The target was a Bacillales transcription regulator, a PadR N-terminal domain-containing protein.

Target sequence: MPRNDTIELGELTDSMLYILLALTEARHGYLIMQFVEELTNGRIKIGPASMYTIIKKLVNAQLIDPIDGDGKQKRYVITGQGRALVAEDLKRRQAIVDDARFILDGEGHR

Starting antibody Fv, numbered sequentially along each chain: VH: QVQLVQSGAEVKKPGASVKVSCKAFGYTFTSYGMHWVRQAPGQGLEWVGWIAIRGGSTNYAQKFQGRVTMTRDTSISTAYMELSRLRSDDTAVYYCARSPILTFSLDIWGQGTMVTVSS VL: DIQMTQSPSSVSASVGDRVTIACRASESIEKLLNWYQQRPGKAPQLLIYAASNLQSGVPSRFSGSGSGTDFTLTINSLQPEDFATYYCQQALSSRLTFGGGTKLEIK

Here is the predicted structure of the unmutated complex.
């Protein structure tokens, strides 16, 4: 599957999107899984290995930064590049929803 | 009207702490981040850090790590910045400025709070 | 931290002139650059975000361009209210930095 193509084209997988949204707050890596599960009422569950693999990809793509607190535990936080990509991806998803409503309603969208 | 109103000027001795407040009006306070930016007399702008208002998490500029604490009280739509172990080169106007969650653009600024540190 | 360098540090110009202010980043920041105007004695105000997008309410005589490391702010047909100090700011990292400022003075 075109994993690298998705990021390079400015598209996010659902898991990447939810991790980036969770990291609009600076968080320790281990809190992300719980946040996403609670946010989505169980619809999205990201396992630990998957989550840290995705974090590594997002750091390498400069979409999040690792930051250290005084207490030595690593936190992560979304970068400006990550915020911009989330905004673009949300616009893309909304356009898809609008297109679907137009077709399924039989009228123009609102 | 959307605005940020800051607490009044402060005069402090070296070694003291200062806590500046920033009250938000006219928008949903928890939907934005809050940044603090300072400007020494005759100098440029220096980013101090930010707080994500909803969750309260913070990220500080390296030079302020360990001396600054940013907090907020969502019940009164107010953000705070406390700077400790003050020294004379902390003399500056301190601004709060909000940003939308998905941008790092500071679209609304407070009027500024002058903090003077002198012996 | 990403260093932001503005040039010139000051410029004198007349009403009606076209003025260009430069900002250079120490590494690529893509288009993640913002511009601010600060009038004497006032807080800064956002002019341009993401290199080229005008903030709501900003006159069209302001424009921004650039990508990577080199950016410009252009003011066409300078007006009396445009005499101020201008700052660029990178938004690439999770820690923001500003340029040193360019003071635009009336000639």
């Amino acid at each position: 599957m075109p994993r690298n193509d998705t990021i390079e084209l400015g598209e996010l997988t659902d898991s990447m999107l939810y991790i980036l949204l969770a990291l609009t707050e600076a968080r320790h890596g281990y809190l992300i899984m719980q946040f996403v599960e609670e946010l989505t009422n169980g619809r999205i569950k990201i396992g630990p290995a998957s989550m840290y693999t995705i974090i590594k990809k997002l750091v390498n793509a400069q979409l999040i930064d690792p930051i250290d607190g005084d207490g030595k535990q690593k936190r992560y936080v979304i970068t400006g590049q990550g915020r911009a990509l989330v905004a673009e991806d949300l616009k893309r998803r909304q356009a898809i929803v609008d297109d679907a409503r137009f077709i399924l309603d039989g009228e123009g969208h609102r | 009207q959307v605005q940020l109103v800051q607490s009044g000027a402060e005069v402090k001795k070296p070694g003291a702490s200062v806590k500046v407040s920033c009250k938000a009006f006219g928008y949903t306070f928890t939907s934005y981040g809050m940044h603090w930016v300072r400007q020494a007399p005759g100098q440029g702008l220096e980013w101090v850090g930010w707080i994500a208002i909803r969750g309260g998490s913070t990220n500080y500029a390296q030079k302020f790590q360990g001396r600054v604490t940013m907090t907020r009280d969502t019940s009164i739509s107010t953000a705070y910045m406390e700077l400790s172990r003050l020294r004379s080169d902390d003399t500056a106007v301190y601004y709060c400025a909000r940003s939308p969650i998905l941008t790092f653009s500071l679209d609304i600024w407070g009027q500024g709070t002058m903090v003077t540190v002198s012996s | 931290d990403i260093q932001m360098t503005q040039s010139p540090s000051s410029v004198s110009a007349s009403v009606g002139d076209r003025v260009t202010i430069a900002c250079r980043a120490s590494e690529s920041i893509e288009k993640l650059l913002n511009w601010y105007q600060q009038r004497p004695g006032k807080a800064p105000q956002l002019l341009i975000y993401a290199a080229s997008n005008l903030q709501s309410g900003v006159p069209s005589r302001f424009s921004g361009s650039g990508s990577g490391t080199d950016f410009t702010l252009t003011i066409n047909s300078l007006q009396p209210e445009d005499f101020a100090t201008y700052y660029c700011q990178q938004a690439l990292s999770s820690r923001l930095t500003f340029g040193g400022g360019t003071k635009l003075e009336i000639k």

Nothing was measured in a laboratory: all structures and effects were computational predictions.

The first step was light-chain Leu92→Phe in CDR-L3, where leucine lay against target Gln81 and shared a backbone hydrogen bond with Gly80. The variant was predicted to gain affinity and became the reference, the best design so far and the basis for further mutations. Phenylalanine kept those contacts, reached target Gln62 and added a backbone bond to Gln81. Nearby, light-chain Leu32, Ser93 and Ser94 gained contacts with target Ala84, Gly80 and Thr79, respectively. The broad ring probably covered the glutamines better and settled the loop against the target.

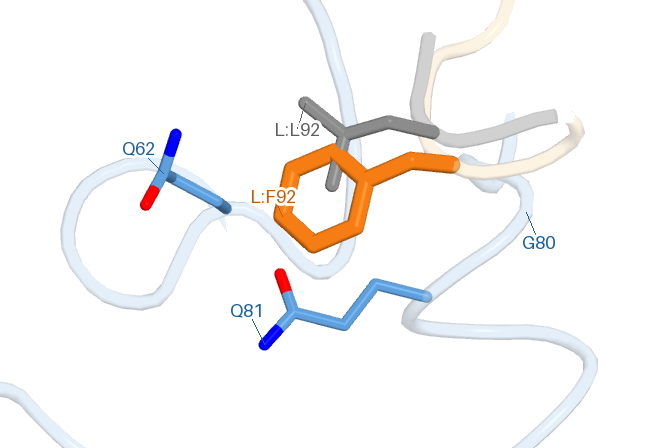
Light-chain Leu92→Phe, with the old side chain in gray, the new one in orange, and target Gln62, Gly80 and Gln81 in blue. In every panel, a dashed line is a polar contact in that particular model; only those that persist from model to model count as bonds in the text.

Light-chain Ser94→Tyr replaced a serine that hydrogen-bonded to target Asp65 and rested against both it and Thr79. With this mutation, the complex was expected to be far less stable, and serine was retained. The tyrosine variant could not be placed reliably on the target. Its ring was probably too large for a site suited to a short polar group.

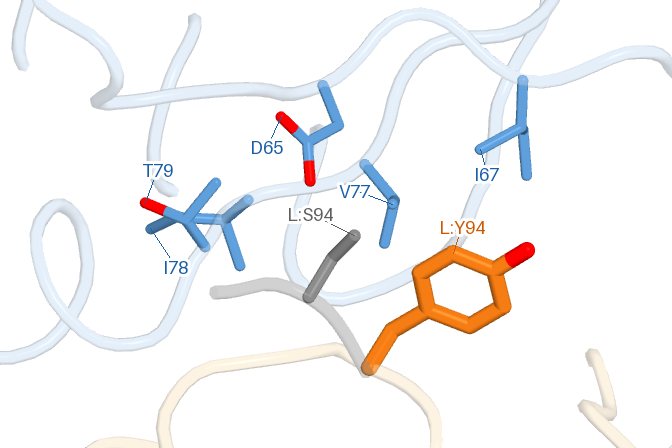
Light-chain Ser94→Tyr beside target Asp65, Ile67, Val77 and Thr79.

The next step, light-chain Phe92→Glu, exchanged the ring lying across target Gln62 and Gln81 for a carboxylate. Predicted affinity decreased sharply relative to the reference, which kept phenylalanine. No dependable binding geometry emerged. Glutamate presumably offered less packing surface and carried a charge that was costly to withdraw from water.

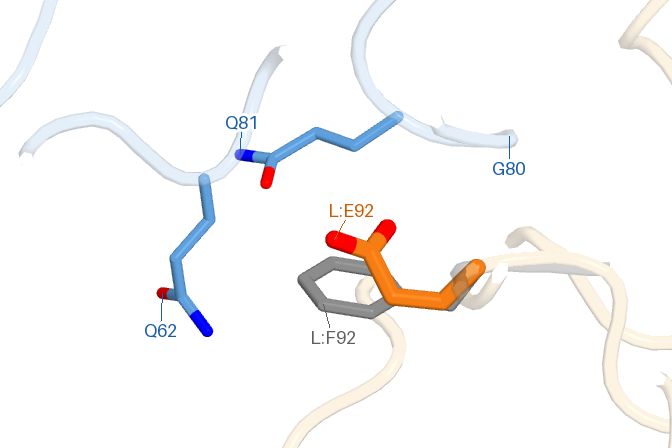
Light-chain Phe92→Glu, overlaid on the earlier design's pose, with target Gln62, Gly80 and Gln81.

In CDR-H2, heavy-chain Ser57→Val altered a residue that nestled against target Glu25 and Ala26, hydrogen-bonding to the glutamate through both backbone and side chain, and to the backbone of the alanine. The mutation pushed computed binding steeply downward and was set aside. The bound arrangement was uncertain, but valine has no hydroxyl and probably could not sustain this compact polar network.

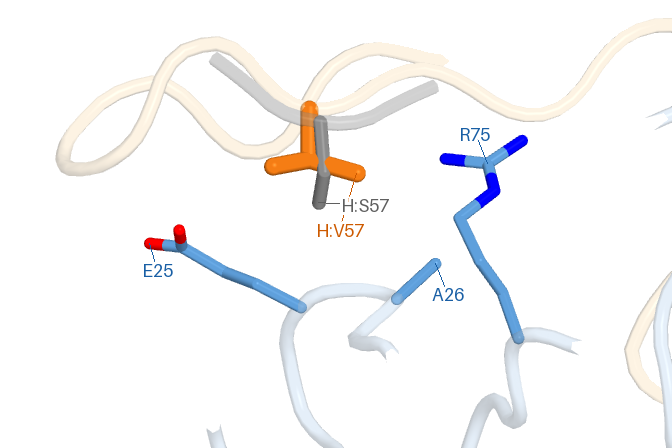
Heavy-chain Ser57→Val with target Glu25, Ala26 and Arg75.

Heavy-chain Leu102→Lys changed a CDR-H3 residue that leaned on a target helix at Arg83, Val86 and Ala87. Modelled binding worsened greatly, so leucine stayed. The prediction was too uncertain to assign new contacts. Lysine would have brought a positive charge onto a largely nonpolar patch beside an arginine, which plausibly accounted for the loss.

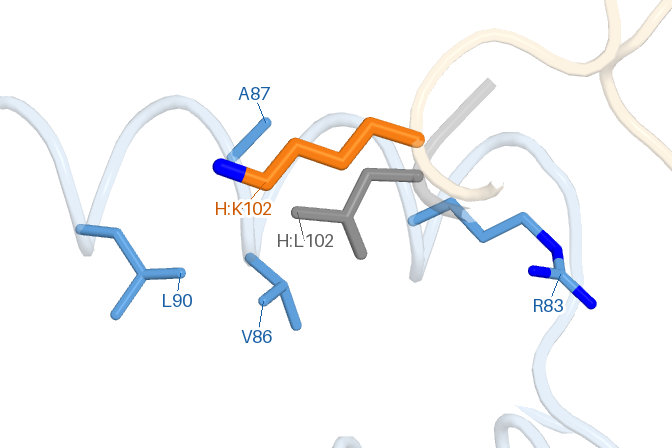
Heavy-chain Leu102→Lys, overlaid on the earlier design's pose, with target Arg83, Val86, Ala87 and Leu90.

Heavy-chain Ala52→Ile enlarged a CDR-H2 side chain that only grazed target Thr24 and Glu25. In the prediction it seemed unfavorable to binding, and it was not adopted. Isoleucine did pack against Glu25, but added contact need not mean a better fit. Its bulk may have crowded the glutamate on which the loop's hydrogen bonds converged.

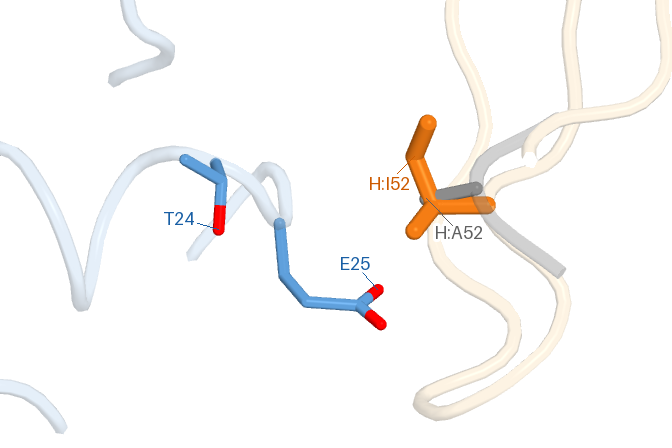
Heavy-chain Ala52→Ile next to target Thr24 and Glu25.

Further along that loop, heavy-chain Asn59→Glu replaced an amide resting on target Ile67. The variant was predicted to lose much of its affinity, and the reference stood. The binder shifted, leaving glutamate in only marginal contact with target Ile67 and Val77. Heavy-chain Thr58 lost its backbone hydrogen bond to target Arg75, and light-chain Ser94 lost its packing against target Asp65 and Thr79. A charge was probably poorly accommodated beside these hydrophobic strand residues.

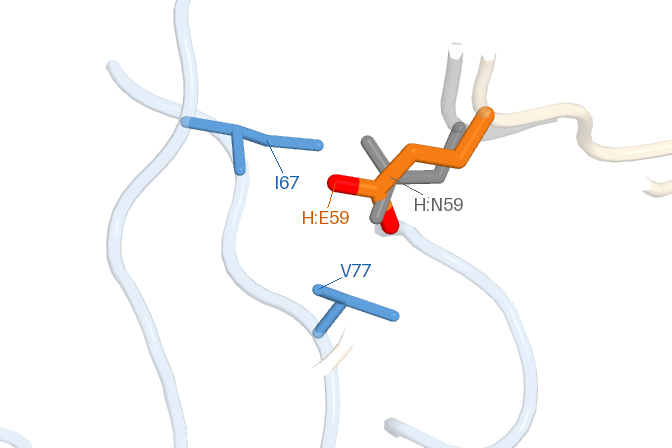
Heavy-chain Asn59→Glu with target Ile67 and Val77.

Heavy-chain Thr103→Ser removed a methyl group from a CDR-H3 residue that lightly brushed target Arg83. The resulting complex was expected to be more stable, and it became the reference. Serine touched Arg83 just as lightly, while neighboring heavy-chain Phe104 gained packing against target Gly80. The serine's own contacts did not explain the gain; removing threonine's branch near the backbone may have eased the loop's conformation.

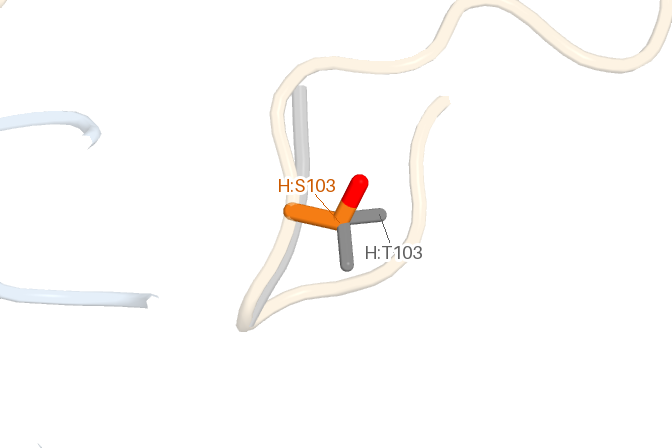
Heavy-chain Thr103→Ser, with no target residue close enough to be drawn.

Light-chain Ser94→Asn put an amide in place of the hydroxyl beside target Asp65 and Thr79. Against the new reference, computed affinity decreased, and serine was kept. Asparagine still hydrogen-bonded to Asp65 but packed against target Val77 instead. Heavy-chain Trp50 traded Val77 for target Arg83, and heavy-chain Thr58 and Asn59 lost their contacts with target Arg75 and Ile67. Even this modest enlargement appeared to disturb the neighboring chain's fit.

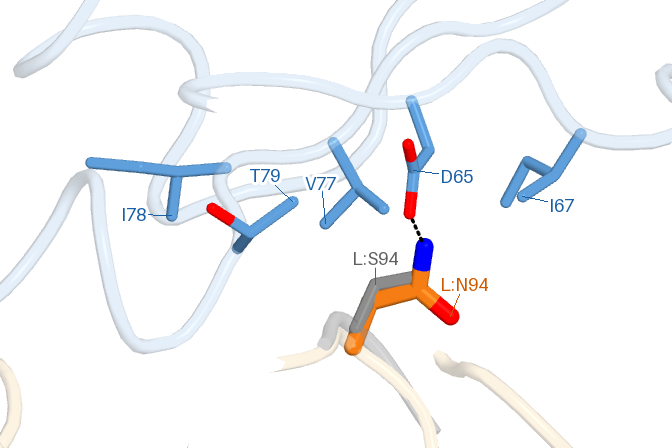
Light-chain Ser94→Asn among target Asp65, Ile67, Val77 and Thr79.

In CDR-L1, light-chain Leu32→Asn changed a side chain lying against target Gln81 and Ala84. The mutation drove predicted binding far downward and was not carried forward. No trustworthy model of the complex resulted. Since the two residues are broadly similar in shape, the likely cause was the loss of nonpolar surface against the helix.

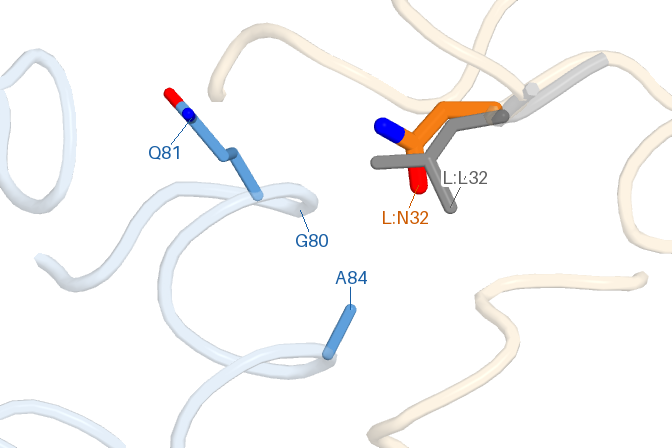
Light-chain Leu32→Asn, overlaid on the earlier design's pose, with target Gly80, Gln81 and Ala84.

Light-chain Glu30→Asn shortened and neutralized a residue that both touched target Gln81 and hydrogen-bonded to it. Modelled binding improved, and the variant became the reference. Asparagine preserved the hydrogen bond while giving up the packing. A neutral amide may have satisfied the glutamine at a lower cost in desolvation, although the contacts alone did not account for the improvement.

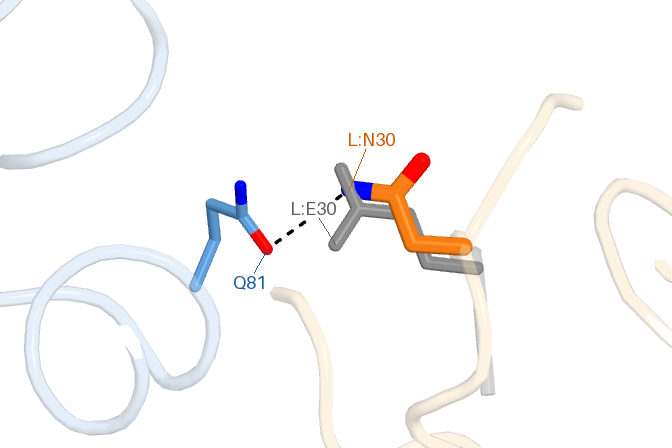
Light-chain Glu30→Asn beside target Gln81.

Light-chain Phe92→Tyr added a hydroxyl to the ring covering target Gln62 and Gln81. It seemed of little consequence for predicted binding, and the reference retained phenylalanine. Tyrosine maintained the packing and the backbone bonds to target Gly80 and Gln81, and formed a hydrogen bond to Gln62. The aromatic ring probably supplied the benefit in both variants, with the new bond merely replacing one to water.

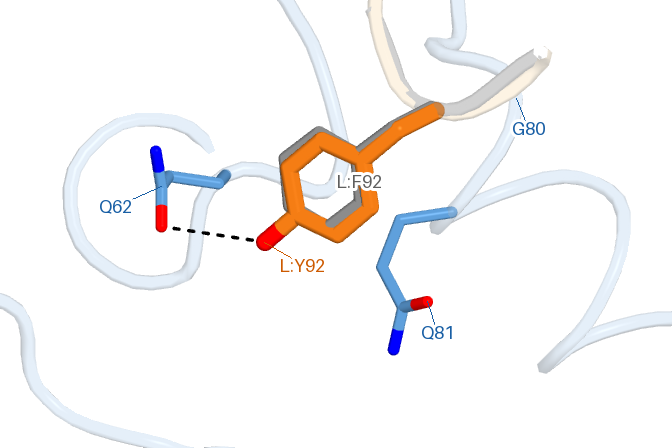
Light-chain Phe92→Tyr with target Gln62, Gly80 and Gln81.

Heavy-chain Ala52→Leu extended the methyl side chain at the fringe of target Thr24 and Glu25. This variant was predicted to lose affinity heavily, and alanine remained. Leucine pressed against both residues, but heavy-chain Trp50 moved from target Val77 to Arg83, while heavy-chain Thr58 and Asn59 parted from target Arg75 and Ile67. Together with the isoleucine result, this suggested that a small residue here let CDR-H2 seat closely.

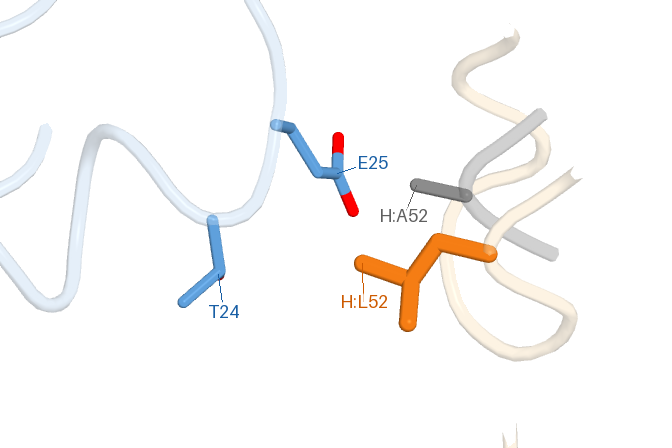
Heavy-chain Ala52→Leu next to target Thr24 and Glu25.

The following step, heavy-chain Arg54→Lys, swapped one positive side chain for another where arginine scarcely reached target Glu25. The complex was expected to be about as stable as before, and the reference was unchanged. Lysine's contact with Glu25 was equally slight, so the exact shape of this cation probably mattered little.

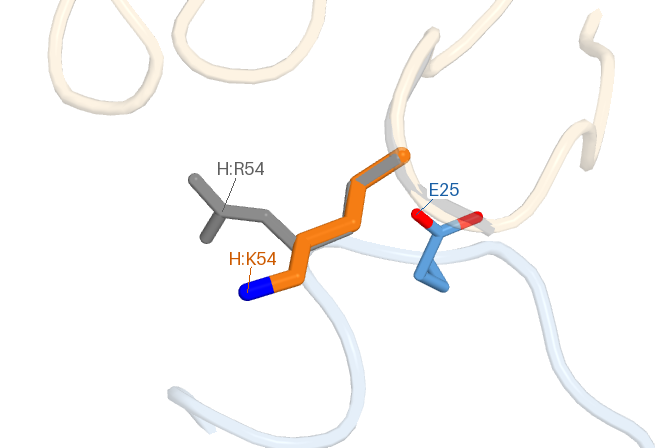
Heavy-chain Arg54→Lys near target Glu25.

Heavy-chain Ser103→Glu placed an acid where serine skimmed target Arg83. Computed affinity was roughly maintained, and serine stayed in the reference. Glutamate found no persistent partner on the target, and heavy-chain Phe104 lost its packing against target Gly80, which argued against that contact being decisive. Like serine, glutamate lacks threonine's branch near the backbone, consistent with an effect on loop shape.

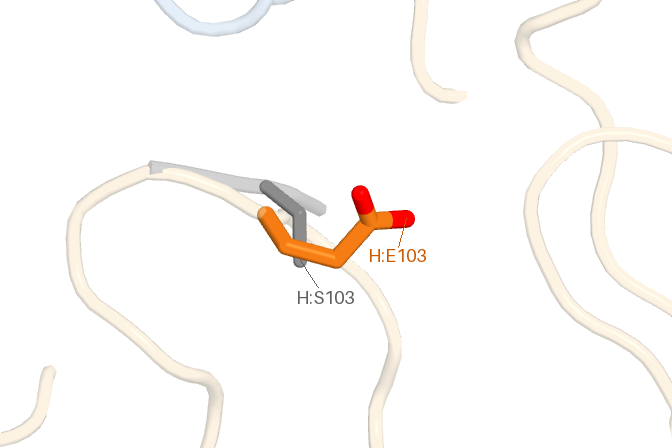
Heavy-chain Ser103→Glu, with no target residue near enough to be shown.

Heavy-chain Ser57→Val, applied to the current reference, removed the hydroxyl engaged with target Glu25 and Ala26. It sent predicted binding sharply downward, as it had earlier, and was again discarded. This time the contacts could be read: valine touched both residues but made none of serine's hydrogen bonds. Heavy-chain Ala52 gained contact with target Glu25, heavy-chain Trp50 turned from target Val77 to Arg83, and the contacts with target Arg75 and Ile67 disappeared. Packing apparently could not substitute for the polar network.

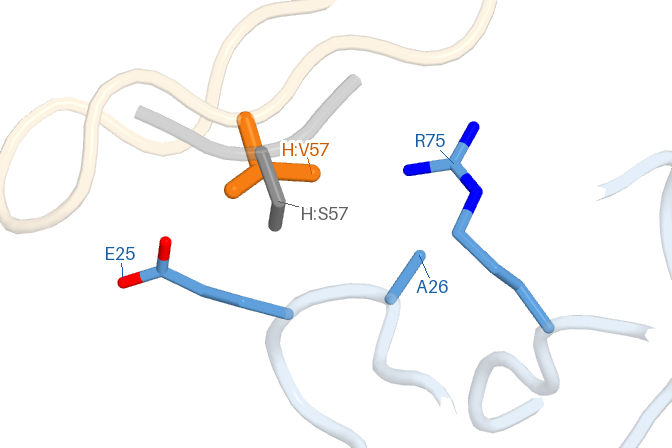
Heavy-chain Ser57→Val beside target Glu25, Ala26 and Arg75.

Heavy-chain Gly55→Glu added a side chain to a residue whose backbone hydrogen-bonded to target Glu25. Modelled binding held about level, and glycine was retained. The backbone bond survived, and both the new glutamate and heavy-chain Ala52 packed against Glu25. The glutamate also formed a salt bridge with target Arg27. These gains may have been offset by repulsion, since the new carboxylate lay near that of Glu25 and heavy-chain Arg54 now lay near Arg27.

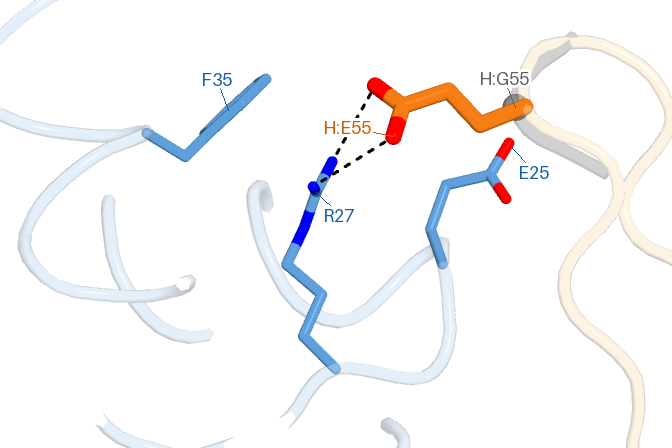
Heavy-chain Gly55→Glu with target Glu25, Arg27 and Phe35.

Heavy-chain Ser57→Phe substituted an aromatic ring for the serine bonded to target Glu25 and Ala26. It appeared strongly unfavorable to computed binding, and the reference stood. The ring contacted both residues and target Ile67, but the hydrogen bonds vanished. Heavy-chain Ala52 gained contact with target Glu25, whereas heavy-chain Trp50, Thr58 and Asn59 lost their hold on target Val77, Arg75 and Ile67. As with valine, a larger nonpolar group probably failed to position the loop as the hydroxyl had.

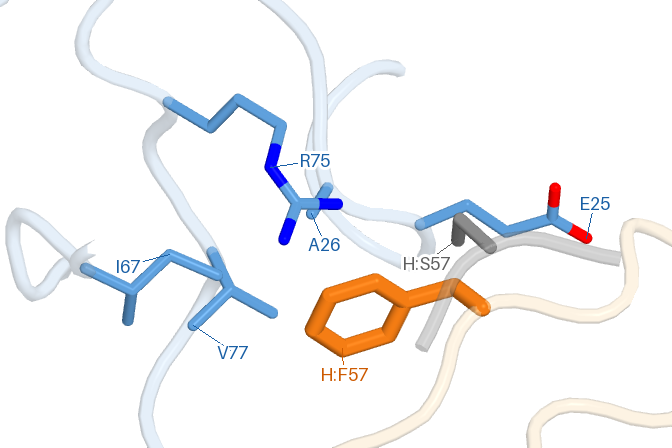
Heavy-chain Ser57→Phe among target Glu25, Ala26, Ile67, Arg75 and Val77.

The best design overall combined light-chain Leu92→Phe, heavy-chain Thr103→Ser and light-chain Glu30→Asn. It was predicted to bind far better than the starting antibody, with a confidently modelled interface.

Its sequence was: VH: QVQLVQSGAEVKKPGASVKVSCKAFGYTFTSYGMHWVRQAPGQGLEWVGWIAIRGGSTNYAQKFQGRVTMTRDTSISTAYMELSRLRSDDTAVYYCARSPILSFSLDIWGQGTMVTVSS VL: DIQMTQSPSSVSASVGDRVTIACRASESINKLLNWYQQRPGKAPQLLIYAASNLQSGVPSRFSGSGSGTDFTLTINSLQPEDFATYYCQQAFSSRLTFGGGTKLEIK

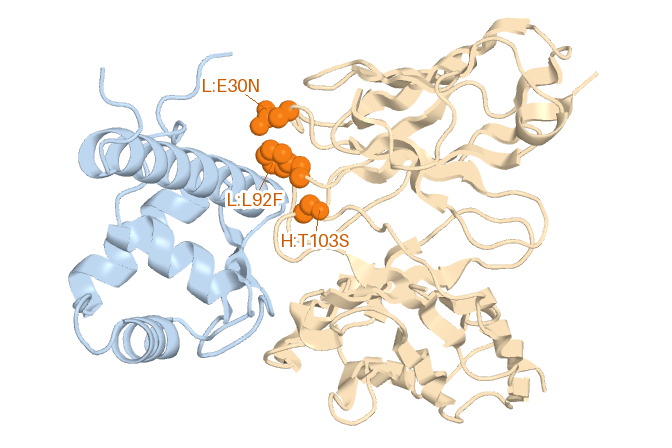
The whole final complex, with the target in pale blue, the binder in pale orange and the side chains that differ from the start as orange spheres.

In the heavy chain, the predictions favored a closely seated CDR-H2: Ser57 to hydrogen-bond with target Glu25 and Ala26, a small Ala52 beside it, and a neutral Asn59 against target Ile67. Several poorer variants lost the contacts of heavy-chain Trp50 and Thr58 with the target's strands. Along the target helix, the predictions preferred a nonpolar heavy-chain Leu102, followed by serine or glutamate rather than threonine at 103. Heavy-chain positions 54 and 55 tolerated the mutations tried.

In the light chain, they favored an aromatic residue at 92 over target Gln62 and Gln81, a nonpolar Leu32 against target Gln81 and Ala84, a neutral amide at 30, and a small Ser94 bonded to target Asp65. They disfavored added bulk at heavy-chain 52 and light-chain 94, nonpolar replacements at heavy-chain 57, a polar amide at light-chain 32, and the charges tried at heavy-chain 59 and 102 and light-chain 92.